The starting design is an antibody Fv set against a bacterial nucleotidyltransferase, with its heavy chain (HC) and light chain (LC) each numbered sequentially.

Target sequence: MERIPVDRLVEICRAHGTKSVALFGSVVRGDAGPDSDIDVLVEFGRPVGLLALVRLERELSEAMGRDVDLLTSDAISPHLRDEILRSRQVVYEATG

Starting design: VH: DVQLQESGPGLVKPSQSLSLTCSVTGYSITRDFLWNWIRQFPGNKLEWMGYIFEDDTTRYNPSLKNRVSITRDTSKNQFFLKLNSVTAEDTARYYCTRLDDSSSYWGQGTLVTVSA VL: DIVMTQSQKFMSTSVGDRVSITCKASQNINTNLAWYQQKPGQSPKLLIYSASNRATGVPDRFTGSGSGTDFTLTINNMKSEDLADYFCQQLSQKESTFGAGTKLELK

This is the structural model for those sequences.
């Protein structure tokens, strides 16, 4: 995992009611550039709407100093789901 | 009470740009909500075009990707739609809206016709 | 892109009826679905958010149900003021799409 302040990312996600947080994509594979998006997969403890998702994404992007692409597991294309779930690095999980 | 009102030219020639203004009263557009453009075609189909959020973050419908931009002027409490390279298929009633998760506010809509 | 399908474009109904309007998503959207009412010459009005919650001021004869891909808006004790177009909207994953609408008409 390159220089992502994971503790800060998890802190922000937990403040928004997430029950799990994972990283995936180029950041996990090690082929990310300094301007690459940070791909983040979250699950919330309760259903959330579009505004709540956009707020969390903006707050994460501001804190990380680069764009965060925030997804929930239900929004992953079924075509890519297995690959993302296999390759992801879970950084927080509430039931733990 | 929050009110939104669309304004702009009702007739635009093909290949030109469509530009609309949403004037907002009763709430500052600098506060935490999604400020959207949504259009309704003849036949009543609705299409979300995009939104602008705080810090000028935007997101657009991928089907419109290179043609649409949304900007704002916080000093006038207004946000704007620009749609480039219009065709007759862009003829629609254009609405500006404020979305939150439990309510929505819509303008009255403004009809834009694209015709030679 | 998530396609929202409202299979009935028109429904004939009578005052006092129970009416059910359906909406199907092309993939799982959990409960990220809203229902709108639009009367002639008016802007859409939010009725139901998060699949089953009534927006402020919406009469309790309107109920929403469903999750995943299959959703229903039910109007109990239909009133003449409920004659309108009804649209579903998905709000999953930072973009939005609408169903094509269902028009309620009086028999």
């Amino acid at each position: 995992m390159e220089r992502i302040p994971v503790d800060r990312l998890v802190e922000i996600c937990r403040a928004h009611g997430t029950k799990s947080v994972a990283l995936f994509g180029s950041v996990v594979r090690g082929d990310a550039g300094p301007d690459s998006d940070i791909d983040v997969l979250v699950e919330f403890g309760r259903p959330v709407g579009l505004l709540a998702l956009v707020r969390l994404e903006r707050e994460l992007s501001e804190a990380m100093g680069r764009d965060v692409d925030l997804l929930t597991s239900d929004a992953i294309s079924p075509h890519l789901r297995d690959e993302i779930l296999r390759s992801r690095q879970v950084v927080y999980e509430a039931t733990g | 009470d929050v009110q939104l009102q669309e304004s702009g030219p009702g007739l635009v020639k093909p290949s030109q740009s469509l530009s609309l203004t949403c004037s907002v009263t009763g709430y500052s557009i600098t506060r935490d909500f999604l400020w959207n453009w949504i259009r309704q075609f003849p036949g009543n189909k609705l299409e979300w075009m995009g939104y602008i959020f705080e810090d000028d973050t935007t997101r657009y419908n991928p089907s419109l990707k290179n043609r649409v931009s949304i900007t704002r002027d916080t000093s006038k409490n207004q946000f704007f739609l620009k749609l480039n390279s219009v065709t007759a298929e862009d003829t629609a009633r254009y609405y500006c809206t404020r979305l939150d998760d439990s309510s929505s506010y819509w303008g009255q809509g403004t009809l834009v016709t694209v015709s030679a | 892109d998530i396609v929202m399908t409202q299979s009935q474009k028109f429904m004939s109904t009578s005052v006092g009826d129970r009416v059910s309007i359906t909406c199907k998503a092309s993939q799982n959207i959990n409960t990220n679905l809203a229902w709108y009412q639009q009367k002639p010459g008016q802007s859409p009005k939010l009725l139901i958010y998060s699949a089953s919650n009534r927006a402020t001021g919406v009469p309790d004869r309107f109920t929403g149900s469903g999750s995943g891909t299959d959703f229903t808006l039910t109007i109990n004790n239909m009133k003449s003021e409920d004659l309108a177009d009804y649209f579903c909207q998905q709000l999953s994953q930072k973009e939005s799409t609408f169903g094509a609408g269902t028009k309620l008409e009086l028999k």

The Fv sits mainly on a target helix, with HC L34 and F53 covering the target's V54 and HC D101 hydrogen-bonding to the backbone of target L50 and L51. Around this core, HC D32, HC E54, HC R59 and LC K94 form salt bridges, while LC N30 reaches target D74. All structures and effects here come from computation, not from experiment.

Problem: Does binding get better or worse with LC S92A?

Solution: Better, most likely. The serine only grazes target D74 and A75, whereas alanine rests against D74. LC Q27, N32 and Q93 also gain hydrogen bonds to the target's I76 backbone, D74 and A75 backbone, respectively. Removing the hydroxyl may let the LC settle closer. This mutant becomes the current lead.

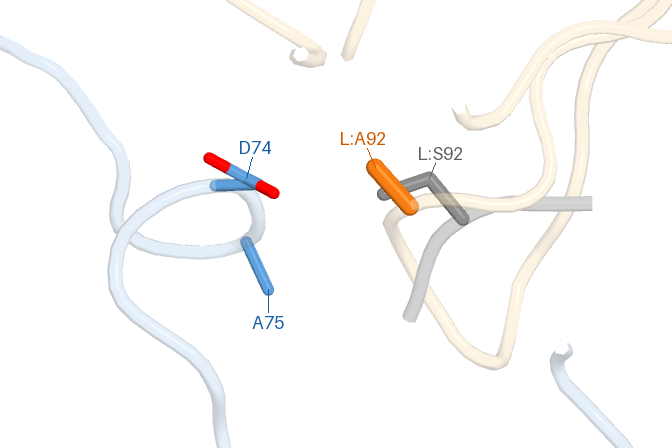
LC S92A beside target D74 and A75, with the old side chain gray, the new one orange and target residues blue. Throughout, dashed lines are the polar contacts of just the one model drawn; a bond that most other predictions lack is treated as absent in the text.

Problem: Following HC R59G, how does the binder compare with the current lead?

Solution: It is predicted to bind far worse. Arginine forms salt bridges with target E57 and D69, which glycine has no side chain to reach. LC N32 and A92 also lose hold of target D74, suggesting that the disturbance spreads across the interface. The mutation is dropped.

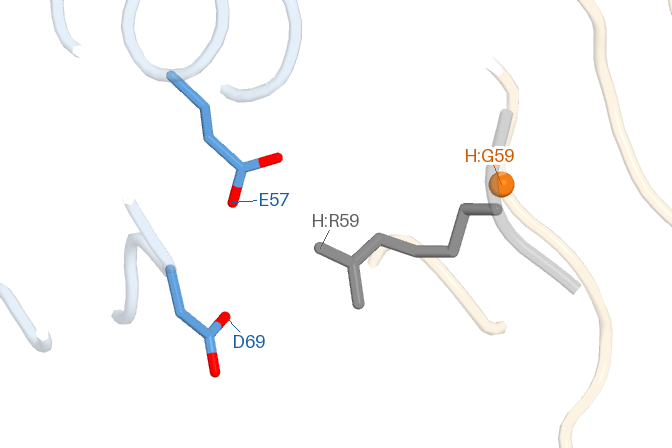
HC R59G with target E57 and D69.

Problem: What does HC R59Y do to affinity?

Solution: It lowers predicted affinity sharply, and the lead stands. No reliable pose emerges, so new contacts cannot be read. Tyrosine has bulk but no positive charge, so it is probably a poor partner for the target's acidic pair.

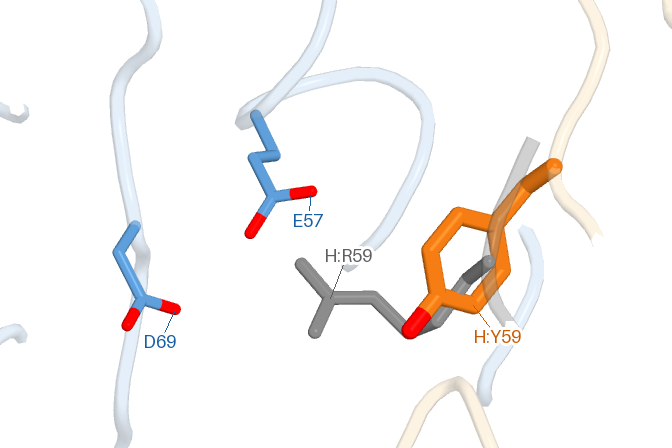
HC R59Y with target E57 and D69.

Problem: Is binding stronger or weaker with HC F53Y?

Solution: Stronger, by prediction. Tyrosine lies against target V54, R55 and R58, as phenylalanine does. HC T57 now touches and hydrogen-bonds to target R58, while HC E54 gives up its salt bridge there and HC Y51 leaves target V54. A ring with a polar tip may suit this border between nonpolar and charged surface. This is the new lead.

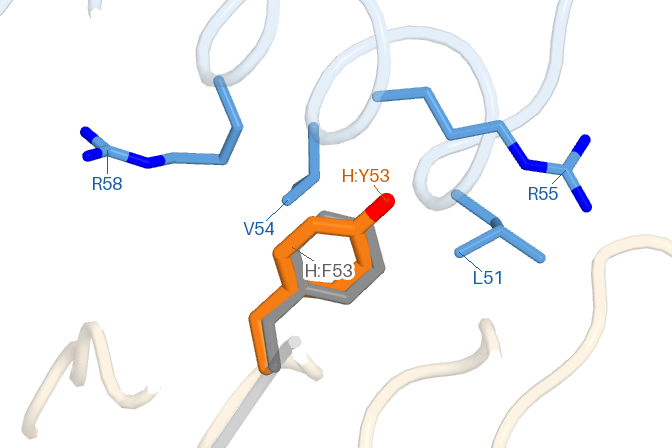
HC F53Y among target L51, V54, R55 and R58.

Problem: With HC D55Y, LC N28Q and LC I29W, how does the binder compare with the current lead?

Solution: It is expected to bind much worse. HC Y55 still touches target R58 but cannot keep the aspartate's salt bridge, and HC T57 loses R58 too. Both LC positions only brush target D74, before and after. The lost charge pairing is a plausible cause, though a bulky tryptophan could also distort the LC loop. None is kept.

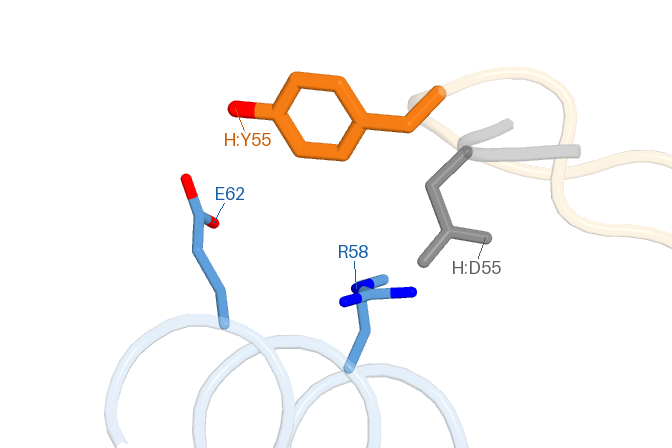
HC D55Y with target R58 and E62.

Problem: What do HC L99R and LC A92G do to affinity?

Solution: They lower it greatly in the prediction, and both are discarded. HC L99 skims target L50 and L51, while arginine finds no lasting contact. LC G92 lacks the methyl that rests on target D74, and LC Q27 and Q93 lose hydrogen bonds to the target backbone. Either a charge near the leucines or a looser LC loop could be responsible.

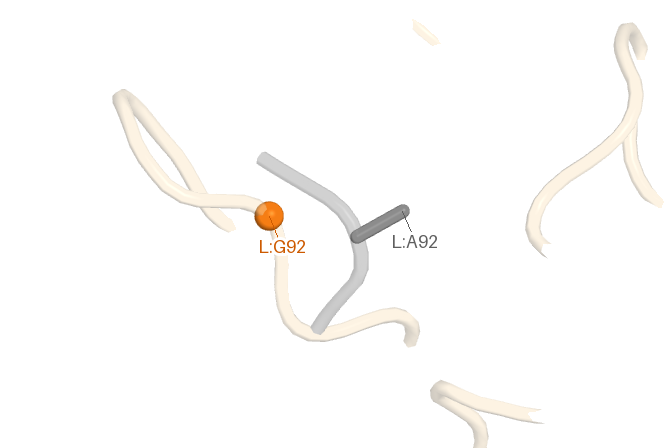
LC A92G, with the old binder overlaid on the new pose and no target residue near enough to draw.

Problem: Does binding improve or decline with HC Y53L, LC N28F and LC K94L?

Solution: It most likely declines steeply, so the lead is unchanged. The complex cannot be modelled with confidence. In the lead, LC K94 lies along target L50 and V54, pairs with E57 and D69, and hydrogen-bonds to the L70 backbone. Leucine cannot do that polar work, but the loss of the HC Y53 ring or the change at peripheral LC N28 may also contribute.

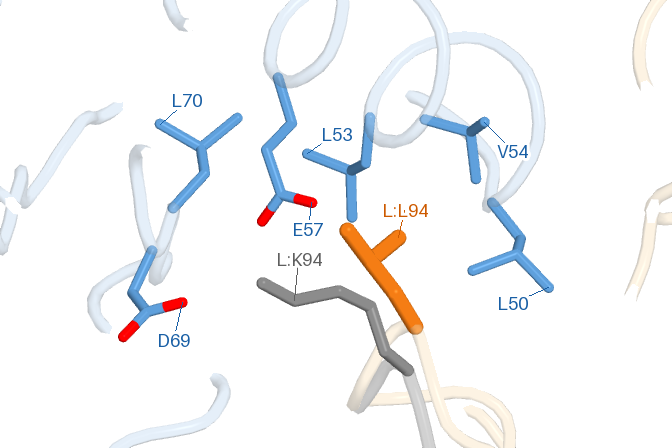
LC K94L with target L50, L53, V54, E57, D69 and L70.

Problem: After HC R59S, how does the binder measure up to the current lead?

Solution: It is predicted to bind worse and is set aside. Serine reaches neither target E57 nor D69, and LC K94 loses some close contact with target L50 and E57. The drop is milder than with glycine or tyrosine, but all these results suggest that the arginine's charge and reach matter.

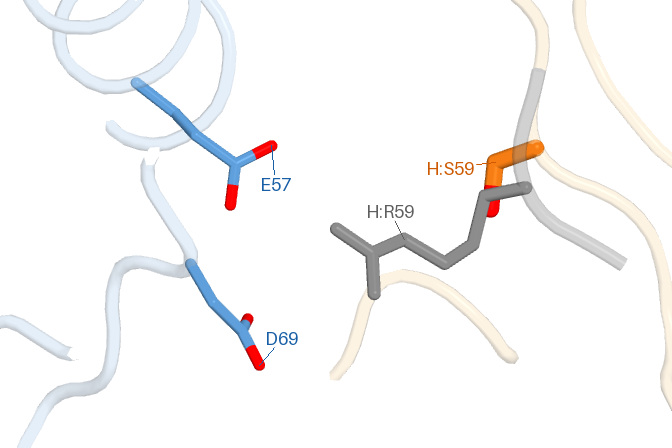
HC R59S with target E57 and D69.

Problem: What do HC R31S, D56G and T57S do to affinity?

Solution: Together they raise predicted affinity. HC positions 31 and 56 make no lasting target contact in either form, and HC S57 holds target R58 just as threonine does. HC D55 even loses some contact with R58, so the contacts do not explain the gain. All three enter the current lead.

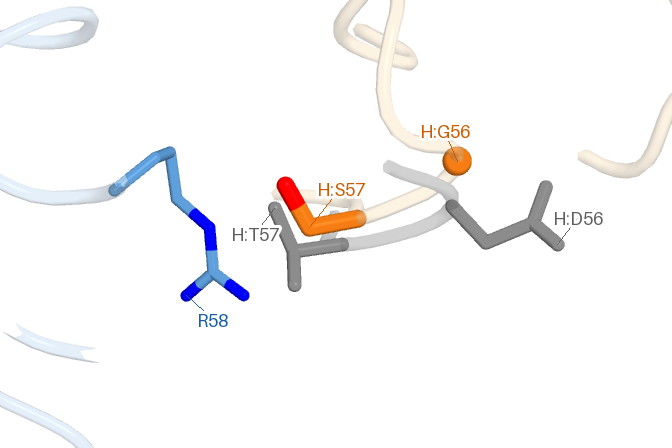
HC T57S and D56G near target R58.

Problem: Is binding better or worse with HC L99M?

Solution: Most likely neither. Leucine only skims target L50 and L51, and methionine makes no stable contact, so this exchange of nonpolar side chains appears to put little at stake. The lead keeps leucine.

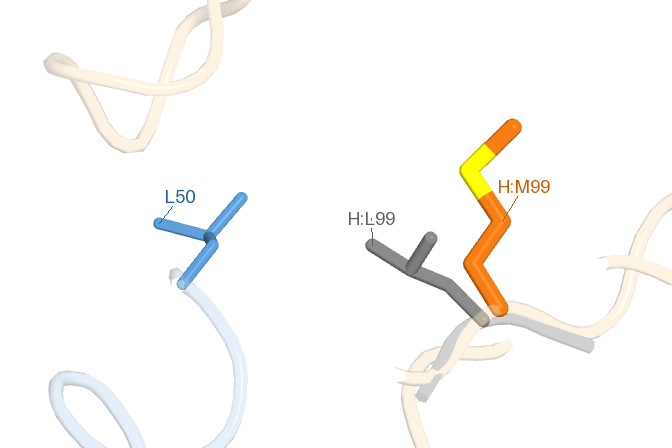
HC L99M near target L50.

Problem: Following HC E54K and LC E95D, how does the binder compare with the current lead?

Solution: It is predicted to bind better. Neither position holds the target before or after. HC Y53 takes over contact with target L51 from HC F33, and HC R59 loses its salt bridge to target E57. The benefit may be indirect and cannot be assigned to either mutation. Both are carried forward.

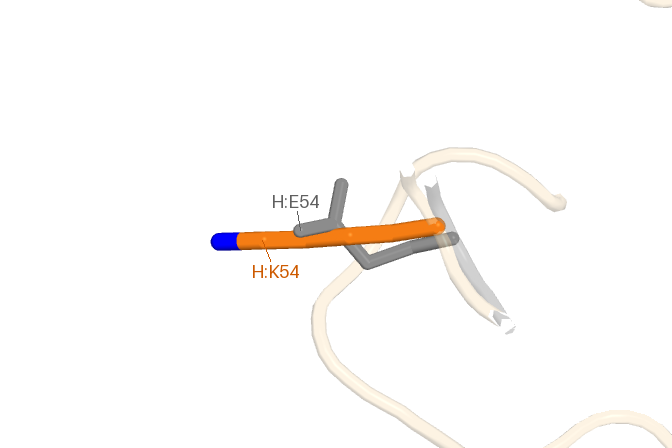
HC E54K, with no target residue near enough to draw.

Problem: What does LC D95P do to affinity?

Solution: It lowers modelled affinity sharply and is not adopted. Neither residue engages the target, but proline constrains the backbone next to LC K94 and may shift the whole fit. HC Y53 loses target L51 and R55, and HC D101 loses target G49. New LC hydrogen bonds and a restored salt bridge from HC R59 to target E57 do not compensate.

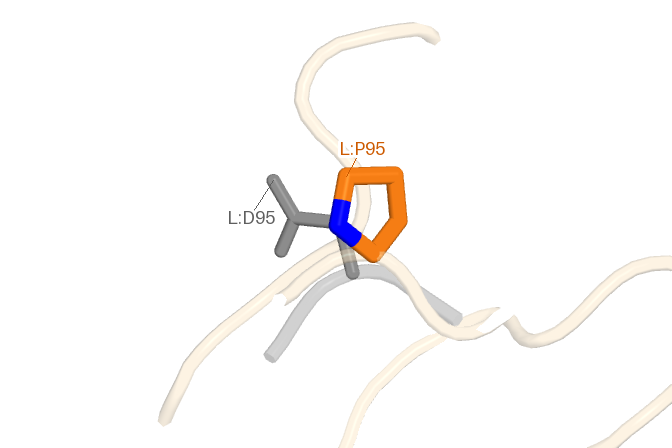
LC D95P, with no target residue within drawing range.

Problem: Does LC T31Y strengthen or weaken binding?

Solution: Probably neither. Threonine just reaches target P47, whereas tyrosine lies against it and hydrogen-bonds to the target's V48 backbone. These added contacts at the rim may only repay the cost of fixing a large side chain in place. The lead retains threonine.

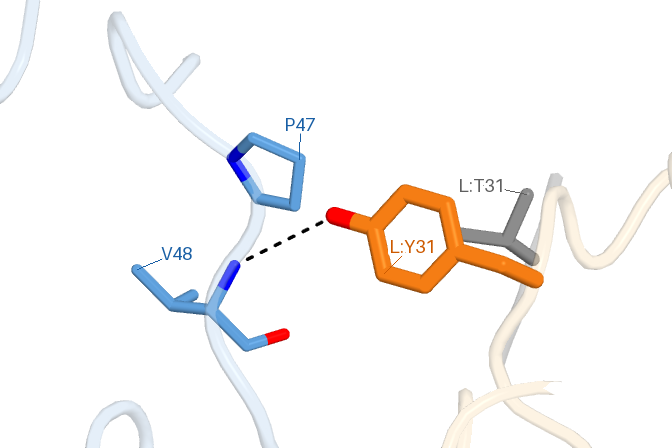
LC T31Y beside target P47 and V48.

Problem: With HC D101F, LC N30M and LC K94H, how does the binder fare against the current lead?

Solution: It is expected to bind far worse. HC D101 accepts backbone hydrogen bonds from target L50, L51 and A52, where a negative charge suits the start of the helix; phenylalanine merely touches target V48. LC M30 stays against target D74 without a hydrogen bond. LC H94 hydrogen-bonds to target E57 but lacks the lysine's salt bridges and bond to L70. Any of these losses could matter, and all three mutations are dropped.

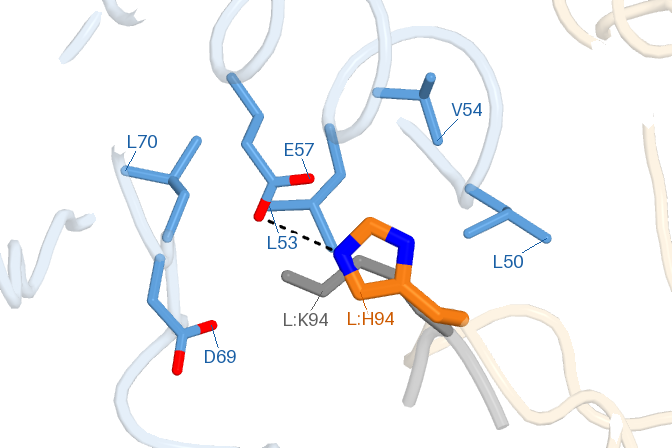
LC K94H with target L50, L53, V54, E57, D69 and L70.

Problem: What do HC Y51K, Y53L and R59K do to affinity?

Solution: They lower predicted affinity greatly, so the lead stays. HC K51 only brushes target V54, which the tyrosine covers, and HC L53 keeps V54 but loses target L51, R55 and R58. HC K59 does pair with target E57, but HC K54 now sits close to the like-charged target R58. Losing the rings is a plausible cause, though no mutation is isolated.

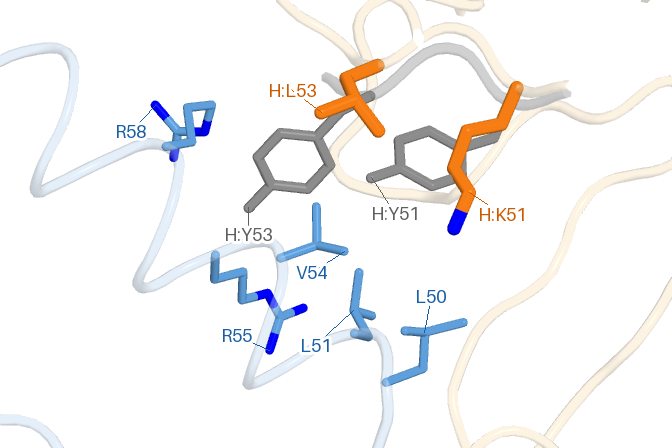
HC Y53L and Y51K facing target L50, L51, V54, R55 and R58.

Problem: Does binding get better or worse with HC F33L, Y51N and D55P?

Solution: Much worse, most likely. HC position 33 grazes target L51 either way, while HC N51 loses target V54. HC P55 replaces a salt bridge to target R58 with a backbone hydrogen bond, and HC D32 loses its pairing with target R55. Both nonpolar cover and charge matching appear to suffer, and the set is discarded.

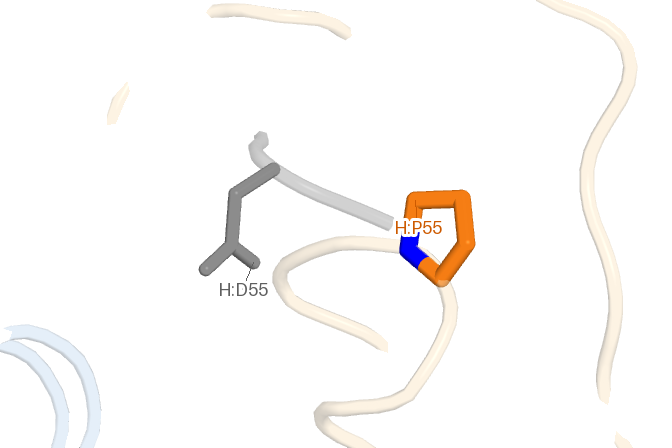
HC D55P, with the old binder superimposed on the new pose and no target residue close enough to show.

Problem: Following HC L34S, how does the binder compare with the current lead?

Solution: It is predicted to bind worse. Leucine nestles among target L50, L51 and V54, whereas serine scarcely reaches L51. A small polar side chain probably leaves this hydrophobic patch poorly covered. Leucine stays.

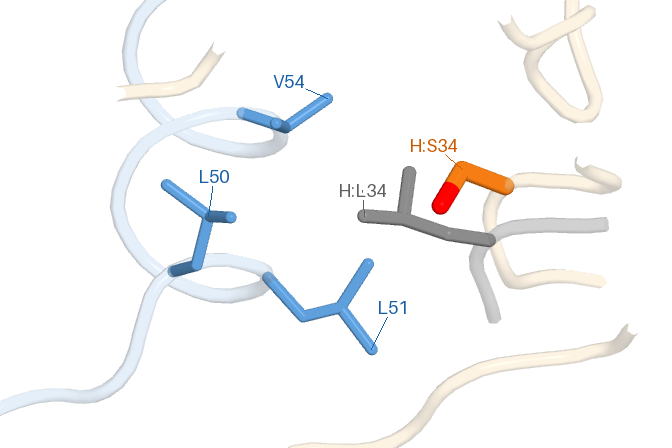
HC L34S facing target L50, L51 and V54.

The best design overall carries HC R31S, F53Y, E54K, D56G and T57S with LC S92A and E95D. Its interface is modelled confidently, and it is predicted to bind far better than the start.

Final design: VH: DVQLQESGPGLVKPSQSLSLTCSVTGYSITSDFLWNWIRQFPGNKLEWMGYIYKDGSTRYNPSLKNRVSITRDTSKNQFFLKLNSVTAEDTARYYCTRLDDSSSYWGQGTLVTVSA VL: DIVMTQSQKFMSTSVGDRVSITCKASQNINTNLAWYQQKPGQSPKLLIYSASNRATGVPDRFTGSGSGTDFTLTINNMKSEDLADYFCQQLAQKDSTFGAGTKLELK

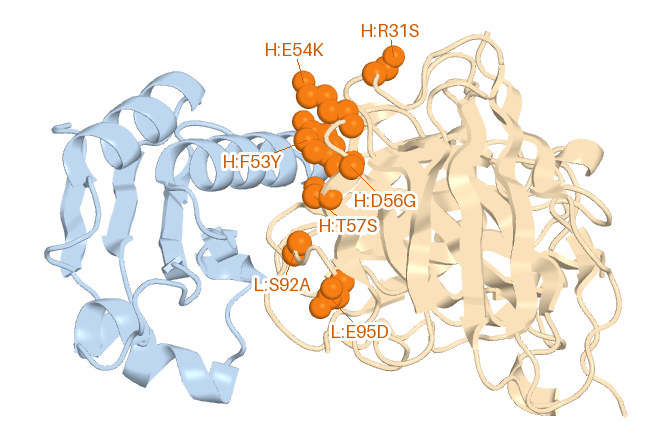
The final complex, with the target pale blue, the binder pale orange and side chains that differ from the start as orange spheres.

For this target, the predictions favor nonpolar cover over its L50, L51 and V54, supplied by leucines at HC 34 and LC 91 and aromatic rings at HC 51 and 53, with tyrosine preferred at 53. Around that patch they favor matched charges: HC D101 at the start of the target helix, HC D32 and D55 facing target R55 and R58, and LC K94 reaching target E57 and D69. A small hydroxyl side chain at HC 57 also holds target R58. Near the target's D74 to I76, they favor alanine at LC 92 and hydrogen-bonding amides at LC 27, 30 and 93. Several of these preferences rest on modelled contacts or combined mutations alone.

The predictions argue against an uncharged residue at HC 59, even though the arginine's salt bridges fade in the final model, and against serine at HC 34 or proline at LC 95. Extra contact at the rim, as at LC 31, brings no predicted gain.